Scientist: The target is a nuclear transport factor 2 family protein from Streptomyces inhibens: MAVDIDQFVDRYIAVWNEPDPVARRRRIAEVWAADAVELTPEARYQGLEALEERVTSAHNQLVRDGGHLFRSAGDATAHHGAVSFTTHMIPAAGGAIAWTGRTFATLDEDRRIRYEYQFTVDLTKAPA

The starting minibinder is: MSEEEEEEREEARQMIPFLREMIDDIEKYMRKNKDGDPEDLEPLSEILKDLRSDLADYEAILQ

Backbone model:
């Protein structure tokens, strides 16, 4: 159980850091269900095509061009078919955390995300 | 107190802060999105109910 959830979070994080667009598309289909919905503070994304556009835009802006990487905070927890975890965005060269988000995801029978809810954590509140 | 009972109490002490934080995060999200599509919030609402039940159970262990 704990090993499986950490592997899930690693696969989720790897999507955002993946520089090869063909591999990125494949990873997205392994992490999200075909009918998945992601709700962020800014928008709603439904289905793998919308998620690919969403992930690709964030990767290009924040990782490829922005010099950041995404990493797990190591706090993944599973509850009743759902998972919660914290993600940090850090400069690839090192330094202070630039953004922290908390993700709550419901999973389908194949352990792919059905609904994802992304919360922004205030950086003045230390993530635990 | 048996070894099994002490293990349950330790689990409760560890889980309660996590559950409270998750419940707070979900409640805050739902307040910010109260005007959104109810179908998008329904899965989260069901999970919140389950987390509240789990929290109550753990809190009872420590009484």
């Amino acid at each position: 159980m704990a090993v499986d959830i950490d592997q899930f979070v690693d696969r989720y994080i790897a999507v955002w850091n993946e520089p090869d667009p063909v591999a990125r598309r494949r990873r997205i289909a392994e992490v999200w269900a075909a009918d998945a919905v992601e709700l962020t503070p800014e928008a709603r994304y439904q289905g793998l095509e919308a998620l690919e556009e969403r992930v690709t835009s964030a990767h290009n802006q924040l990782v490829r061009d922005g010099g950041h990487l995404f990493r797990s905070a190591g706090d993944a927890t599973a509850h009743h078919g759902a998972v919660s975890f914290t993600t940090h965005m850090i400069p690839a060269a090192g330094g202070a955390i630039a953004w922290t988000g908390r993700t709550f995801a419901t999973l389908d029978e194949d352990r792919r995300i059905r609904y994802e809810y992304q919360f922004t954590v205030d950086l003045t509140k230390a993530p635990a | 107190m048996s070894e099994e009972e002490e293990e349950e109490r330790e689990e409760a002490r560890q889980m309660i802060p996590f559950l409270r934080e998750m419940i707070d995060d979900i409640e805050k999200y739902m307040r910010k999105n109260k005007d959104g599509d109810p179908e998008d919030l329904e899965p989260l609402s069901e999970i919140l109910k389950d987390l509240r039940s789990d929290l109550a159970d753990y809190e009872a262990i420590l009484q």

All structures and binding outcomes here are computed, not measured.

The first candidate is I26F, in the binder's first helix, where I26 rests against target F104. Does it leave predicted binding better or worse than the starting design?

Colleague: Far worse, with no reliable binding pose. A rigid aromatic ring may fit poorly where the compact, branched isoleucine meets F104.

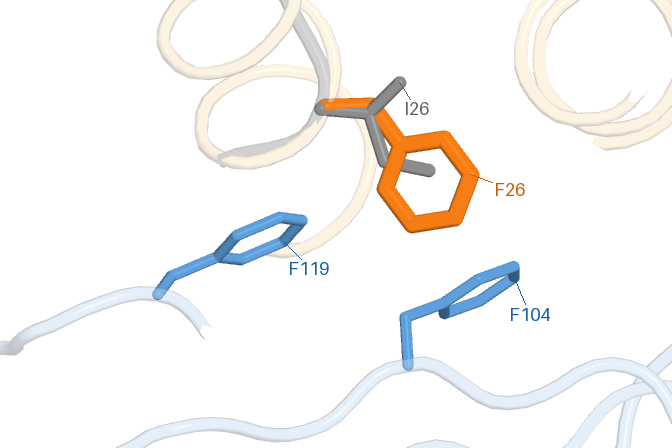
I26F near target F104 and F119, overlaid on the earlier pose, with the old side chain gray, the new one orange and target residues blue. Only one of the repeated predictions is pictured each time, with dashes for its possible hydrogen bonds; the text goes by what most predictions agree on, which may be fewer bonds.

Scientist: In the second helix, binder D40 touches target L39, forms a salt bridge with target R44 and makes a backbone hydrogen bond with Y117. Binder L44 also lies against Y117. Is D40A with L44H a predicted gain in affinity?

Colleague: No, modelled affinity falls and the placement becomes uncertain. Alanine cannot form the salt bridge, and histidine brings polarity to a hydrophobic contact. Either could be responsible.

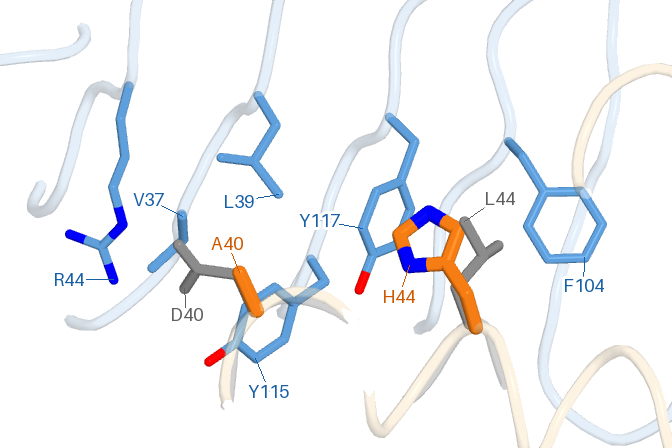
D40A and L44H on the earlier pose, near target L39, R44 and Y117.

Scientist: Binder I47 sits against target A82 and F104. Is I47V tolerated without loss of predicted affinity?

Colleague: Yes, it is about unchanged. The shorter valine keeps F104 but leaves A82. Binder D54 gains a hydrogen bond to target H79, while binder E21 loses its salt bridge to target R102, so the changes may offset. A tie isn't carried forward.

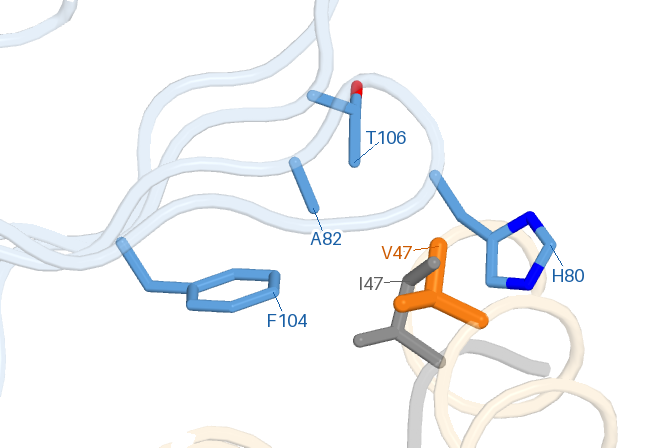
I47V near target A82 and F104.

Scientist: Binder D25 forms a salt bridge with target R102 and touches F119, beside I26 on target F104. How does predicted binding shift, if at all, with D25F and I26F together?

Colleague: It shifts downward, and no dependable pose emerges. Neighboring rings may crowd this face of the helix, but I26F is already unfavorable alone, so this says little about D25F.

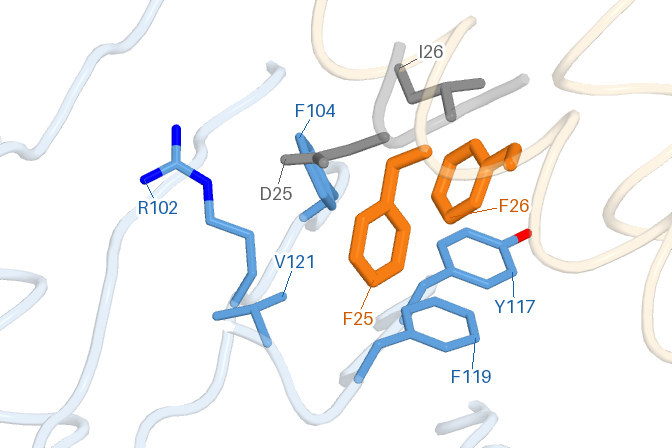
D25F and I26F near target R102, F104 and F119.

Scientist: Binder E39 only grazes target Y115, while D40 pairs with target R44. Do E39K and D40H leave predicted binding better or worse?

Colleague: Far worse, and the model cannot place the binder confidently. Removing neighboring negative charges and adding a positive one probably suits the target's arginine poorly, though the substitutions can't be separated here.

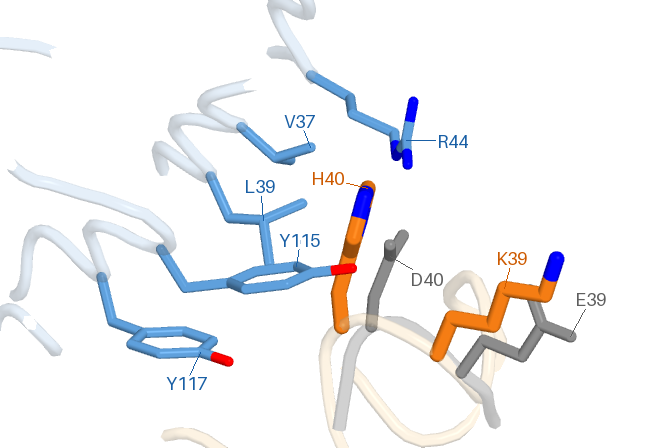
E39K and D40H on the earlier pose, near target R44, Y115 and Y117.

Scientist: Binder F18, in the first helix, has no consistent contact with the target. Is F18R a predicted gain-of-affinity substitution?

Colleague: Yes, modelled affinity improves. The arginine brushes target D75 and T77, and binder D54 gains a hydrogen bond to target H79. A long, positive side chain plausibly suits the acidic loop residue D75, although such light contact makes that explanation tentative. This becomes the best design so far, and the candidates that follow carry R18.

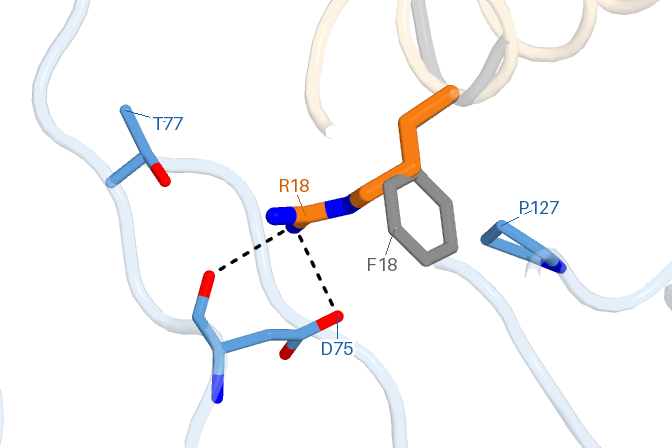
F18R near target D75 and T77, with the old binder overlaid on the new pose.

Scientist: Binder D25 meets target R102 and F119, and binder L44 meets Y117. Are D25S and L44S tolerated without loss of predicted affinity?

Colleague: No, the predicted loss is large, with no trustworthy pose. Small, polar serines offer little surface to the target's aromatic rings, which may weaken the hold of both helices at once.

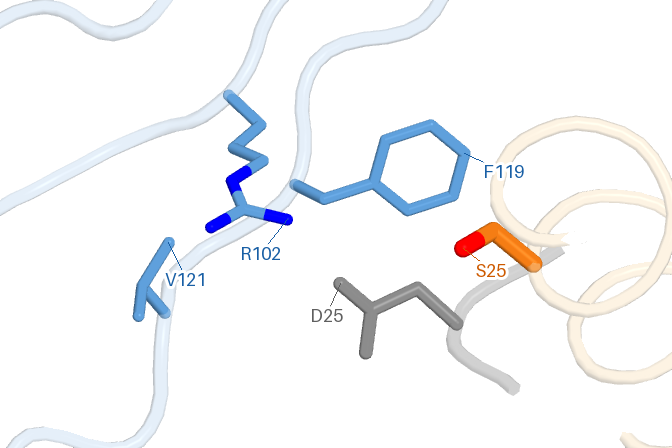
D25S near target R102, F119 and V121.

Scientist: Binder I26 and I47 both touch target F104, and I47 also reaches A82. How does predicted binding shift with I26F plus I47L?

Colleague: Downward. F26 does lie against F104 here, so the ring can be accommodated, but L47 keeps only A82. Side-chain shape around F104 seems to matter, since both replacements are still hydrophobic.

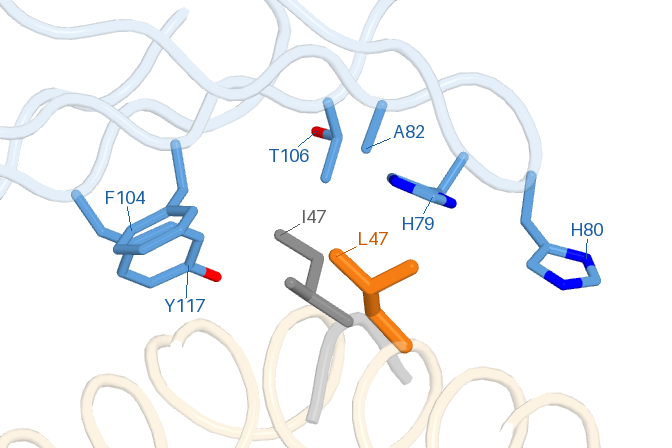
I47L near target A82, F104 and T106.

Scientist: Binder P43, in the second helix, rests on target Y115. Does P43H leave predicted binding better or worse than the best design so far?

Colleague: Worse. Histidine keeps Y115 and hydrogen-bonds to target Y117, while binder M15 and E21 gain packing against target H79 and R102. But binder D40 loses its backbone hydrogen bond with Y117, I47 leaves target A82, and D50 leaves target H80. The larger residue probably unseats the second helix.

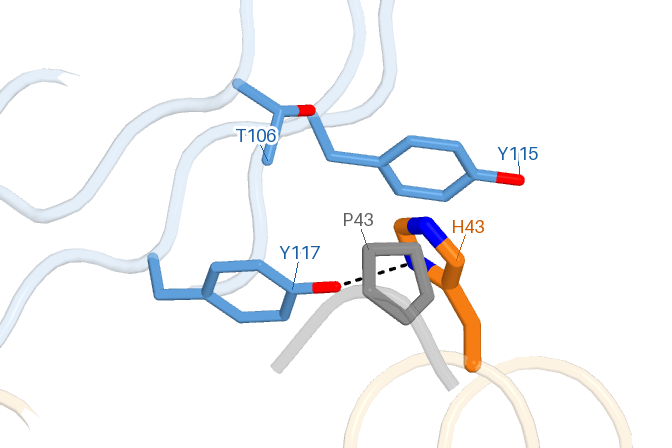
P43H near target T106, Y115 and Y117.

Scientist: Binder L44 leans on target Y117. Is L44A a predicted gain-of-affinity substitution?

Colleague: No, modelled affinity is about unchanged. Alanine touches target F104 as well as Y117, with a backbone hydrogen bond to the latter. Closer approach may make up for the smaller side chain. The design keeps leucine.

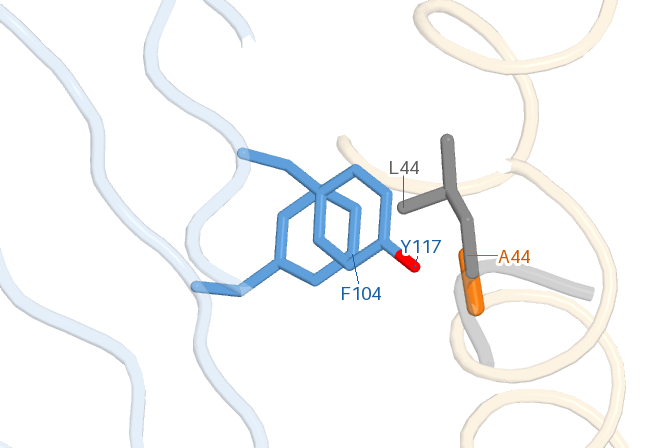
L44A near target F104 and Y117.

Scientist: With binder I26 on target F104 and binder L44 on Y117, is I26M plus L44F tolerated in the predictions?

Colleague: No, predicted affinity is lost. M26 still meets F104, and F44 touches both target Y115 and Y117. The contacts don't explain the decline, and neither substitution is isolated.

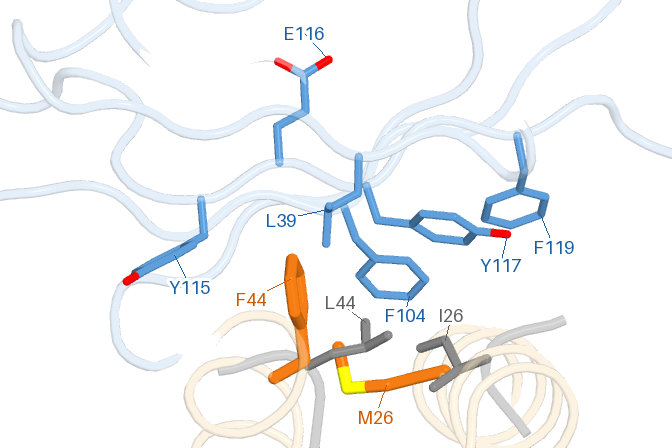
I26M and L44F near target F104, Y115 and Y117.

Scientist: Binder Y29, in the first helix, lies against target F119, and binder L44 against Y117. How does predicted binding move with Y29T and L44W?

Colleague: Sharply downward, without a credible pose. Threonine gives up the aromatic surface facing F119, while tryptophan may be too bulky beside Y117. Both could contribute.

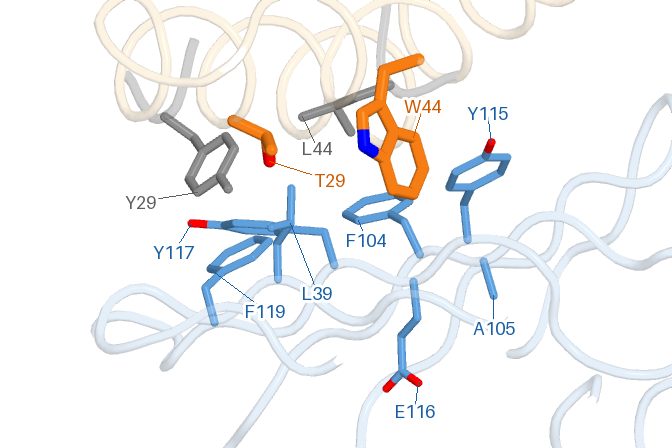
Y29T and L44W near target Y115, Y117 and F119.

Scientist: Back to binder P43, on target Y115. Does P43I leave predicted binding better or worse?

Colleague: Far worse, and the binder has no clear placement. Both a polar ring and a branched hydrophobic residue do worse here, which suggests that proline's compactness or its effect on the backbone is what counts.

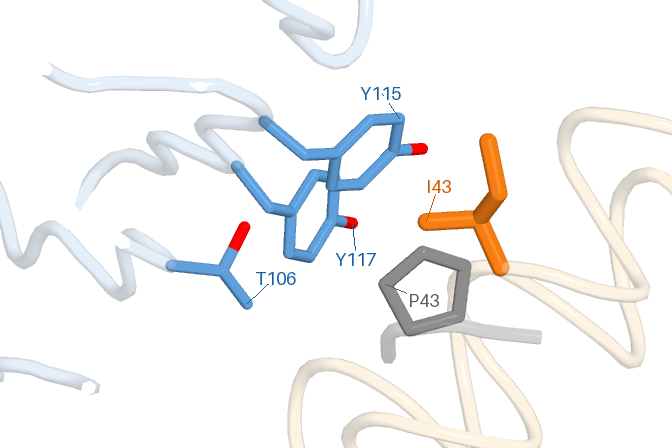
P43I near target T106, Y115 and Y117.

Scientist: Binder P17, in the first helix, makes no lasting target contact. Is P17V a predicted gain-of-affinity substitution?

Colleague: No, modelled affinity stays about level. Valine doesn't engage the target either, which probably explains the indifference. P17 stays.

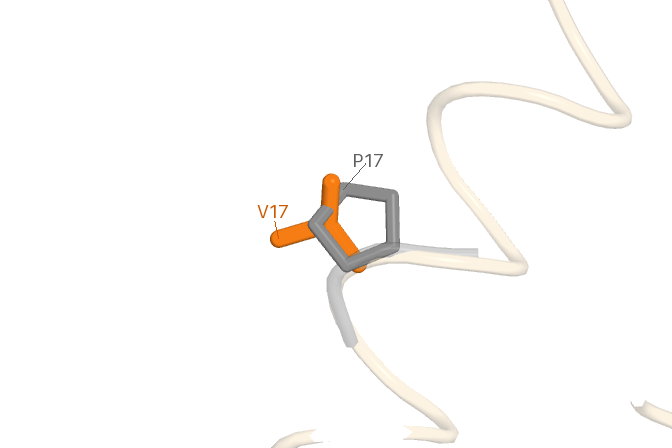
P17V, with the old binder overlaid on the new pose and no target residue close enough to draw.

Scientist: Binder I26 touches target F104, and binder L51 touches H79. Are I26T and L51Q tolerated without loss of predicted affinity?

Colleague: No, it drops. T26 only skims target F104 and F119, and Q51 skims S84 and F104, although binder P43 gains contact with target Y117. Polar replacements seem to loosen the hydrophobic packing across the target's strands.

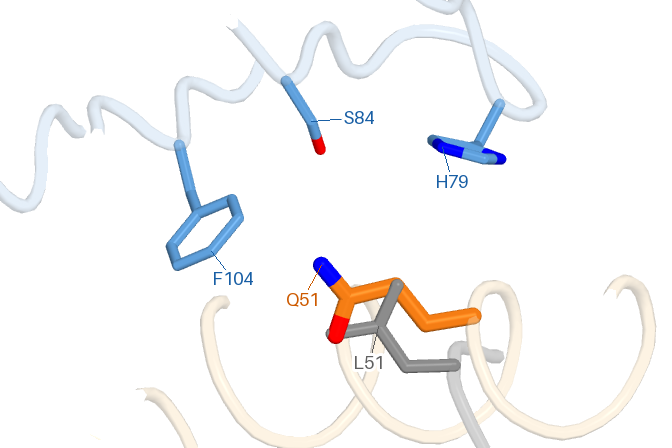
L51Q near target H79, S84 and F104.

Scientist: Binder D40 pairs with target R44, and binder D50 rests against H80 in a target loop. How does predicted binding shift with D40H and D50N?

Colleague: Far downward, with the pose unresolved. Both substitutions remove a negative charge. The missing partner for R44 is a likely cause, but D50N may contribute.

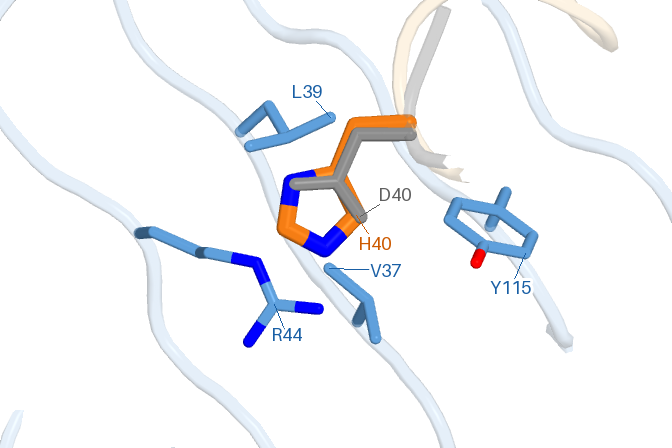
D40H on the earlier pose, near target L39, R44 and Y115.

Scientist: Take D40Q alone, at that same binder contact with target L39, R44 and Y117. Is predicted binding better or worse?

Colleague: Far worse, again with no reliable pose. Glutamine can hydrogen-bond, but it is longer and neutral. This isolates position 40 and suggests that aspartate's charge, short reach or both are needed beside R44.

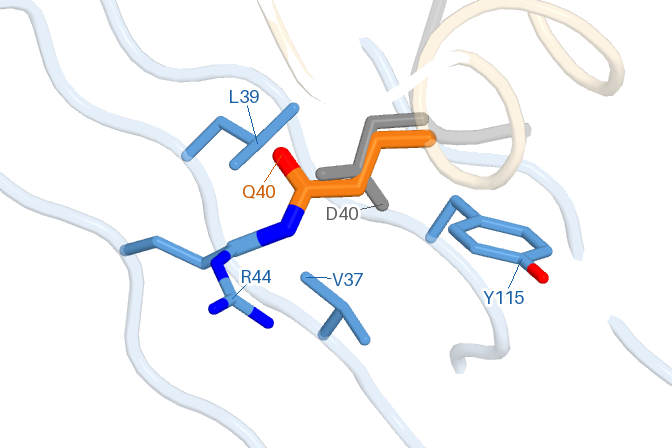
D40Q near target V37, L39 and R44.

Scientist: Binder Q14, in the first helix, has no regular target contact. Is Q14D a predicted gain-of-affinity substitution?

Colleague: No, modelled affinity is much the same. Aspartate also stays clear of the target, and added packing between binder E21 and target R102 makes no evident difference. Q14 stays.

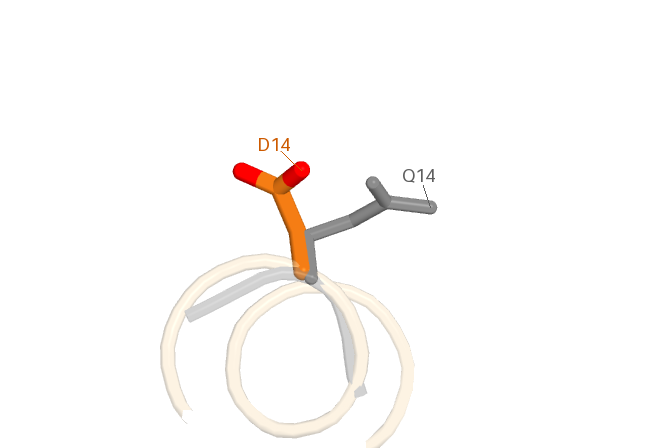
Q14D, with the old binder overlaid on the new pose and no target residue close enough to draw.

Scientist: Binder M22 lies on target F104, while D25 forms its salt bridge with R102 and touches F119. Are M22N and D25L tolerated without loss of predicted affinity?

Colleague: Yes, and predicted affinity even improves greatly. N22 keeps F104 and hydrogen-bonds to R102, L25 packs against R102, and binder E39 gains a backbone hydrogen bond with target Y115. Arginine has a polar tip and a hydrocarbon stem, and the pair may suit both, while binder E21 still supplies a salt bridge. Neither substitution can be credited alone. Both are kept.

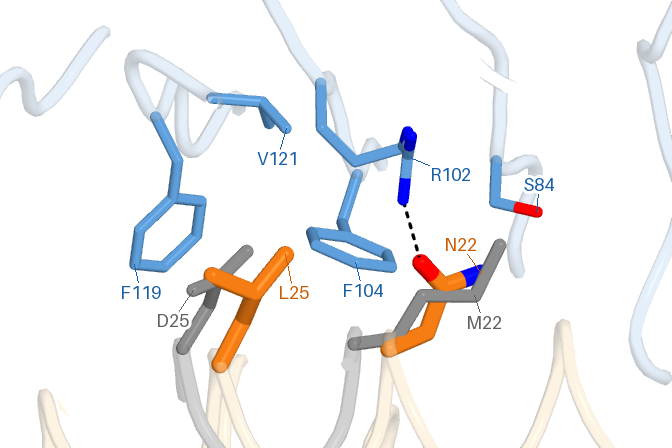
M22N and D25L near target R102, F104 and F119.

Scientist: Which design is best overall?

Colleague: The one with F18R, M22N and D25L. It has a confidently modelled interface and is predicted to bind far better than the start: MSEEEEEEREEARQMIPRLRENIDLIEKYMRKNKDGDPEDLEPLSEILKDLRSDLADYEAILQ

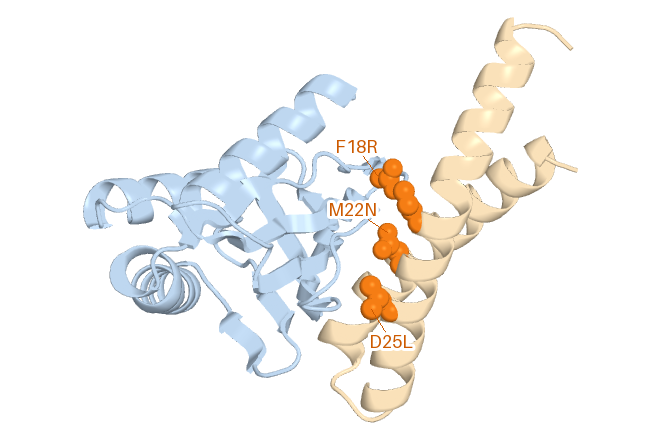
The whole final complex, with the target pale blue, the binder pale orange and side chains that differ from the start as orange spheres.

Scientist: What does this target want from a binder?

Colleague: The predictions favor two helices covering its aromatic strands, with well-placed polar partners around them. On the first helix, they favor isoleucine at 26 against target F104 and retain Y29 against F119. Target R102 is best served by binder E21, N22 and L25 together. Binder R18, in the final model, hydrogen-bonds to target T77 and the backbone of D75.

On the second helix, they favor aspartate at 40 facing target R44, proline at 43 against Y115, and a small or medium aliphatic residue at 44 against Y117. Isoleucine or valine suits 47, beside target F104. Binder D50, L51 and D54 meet target H79 and H80, though their individual importance is untested. Binder positions 14 and 17 look permissive.

The predictions disfavor neutralizing D40, replacing P43 with something larger and putting phenylalanine at 26. Candidates with aromatic or polar residues at 44, or polar ones at 26 and 51, also fare worse, though that evidence comes only from paired substitutions.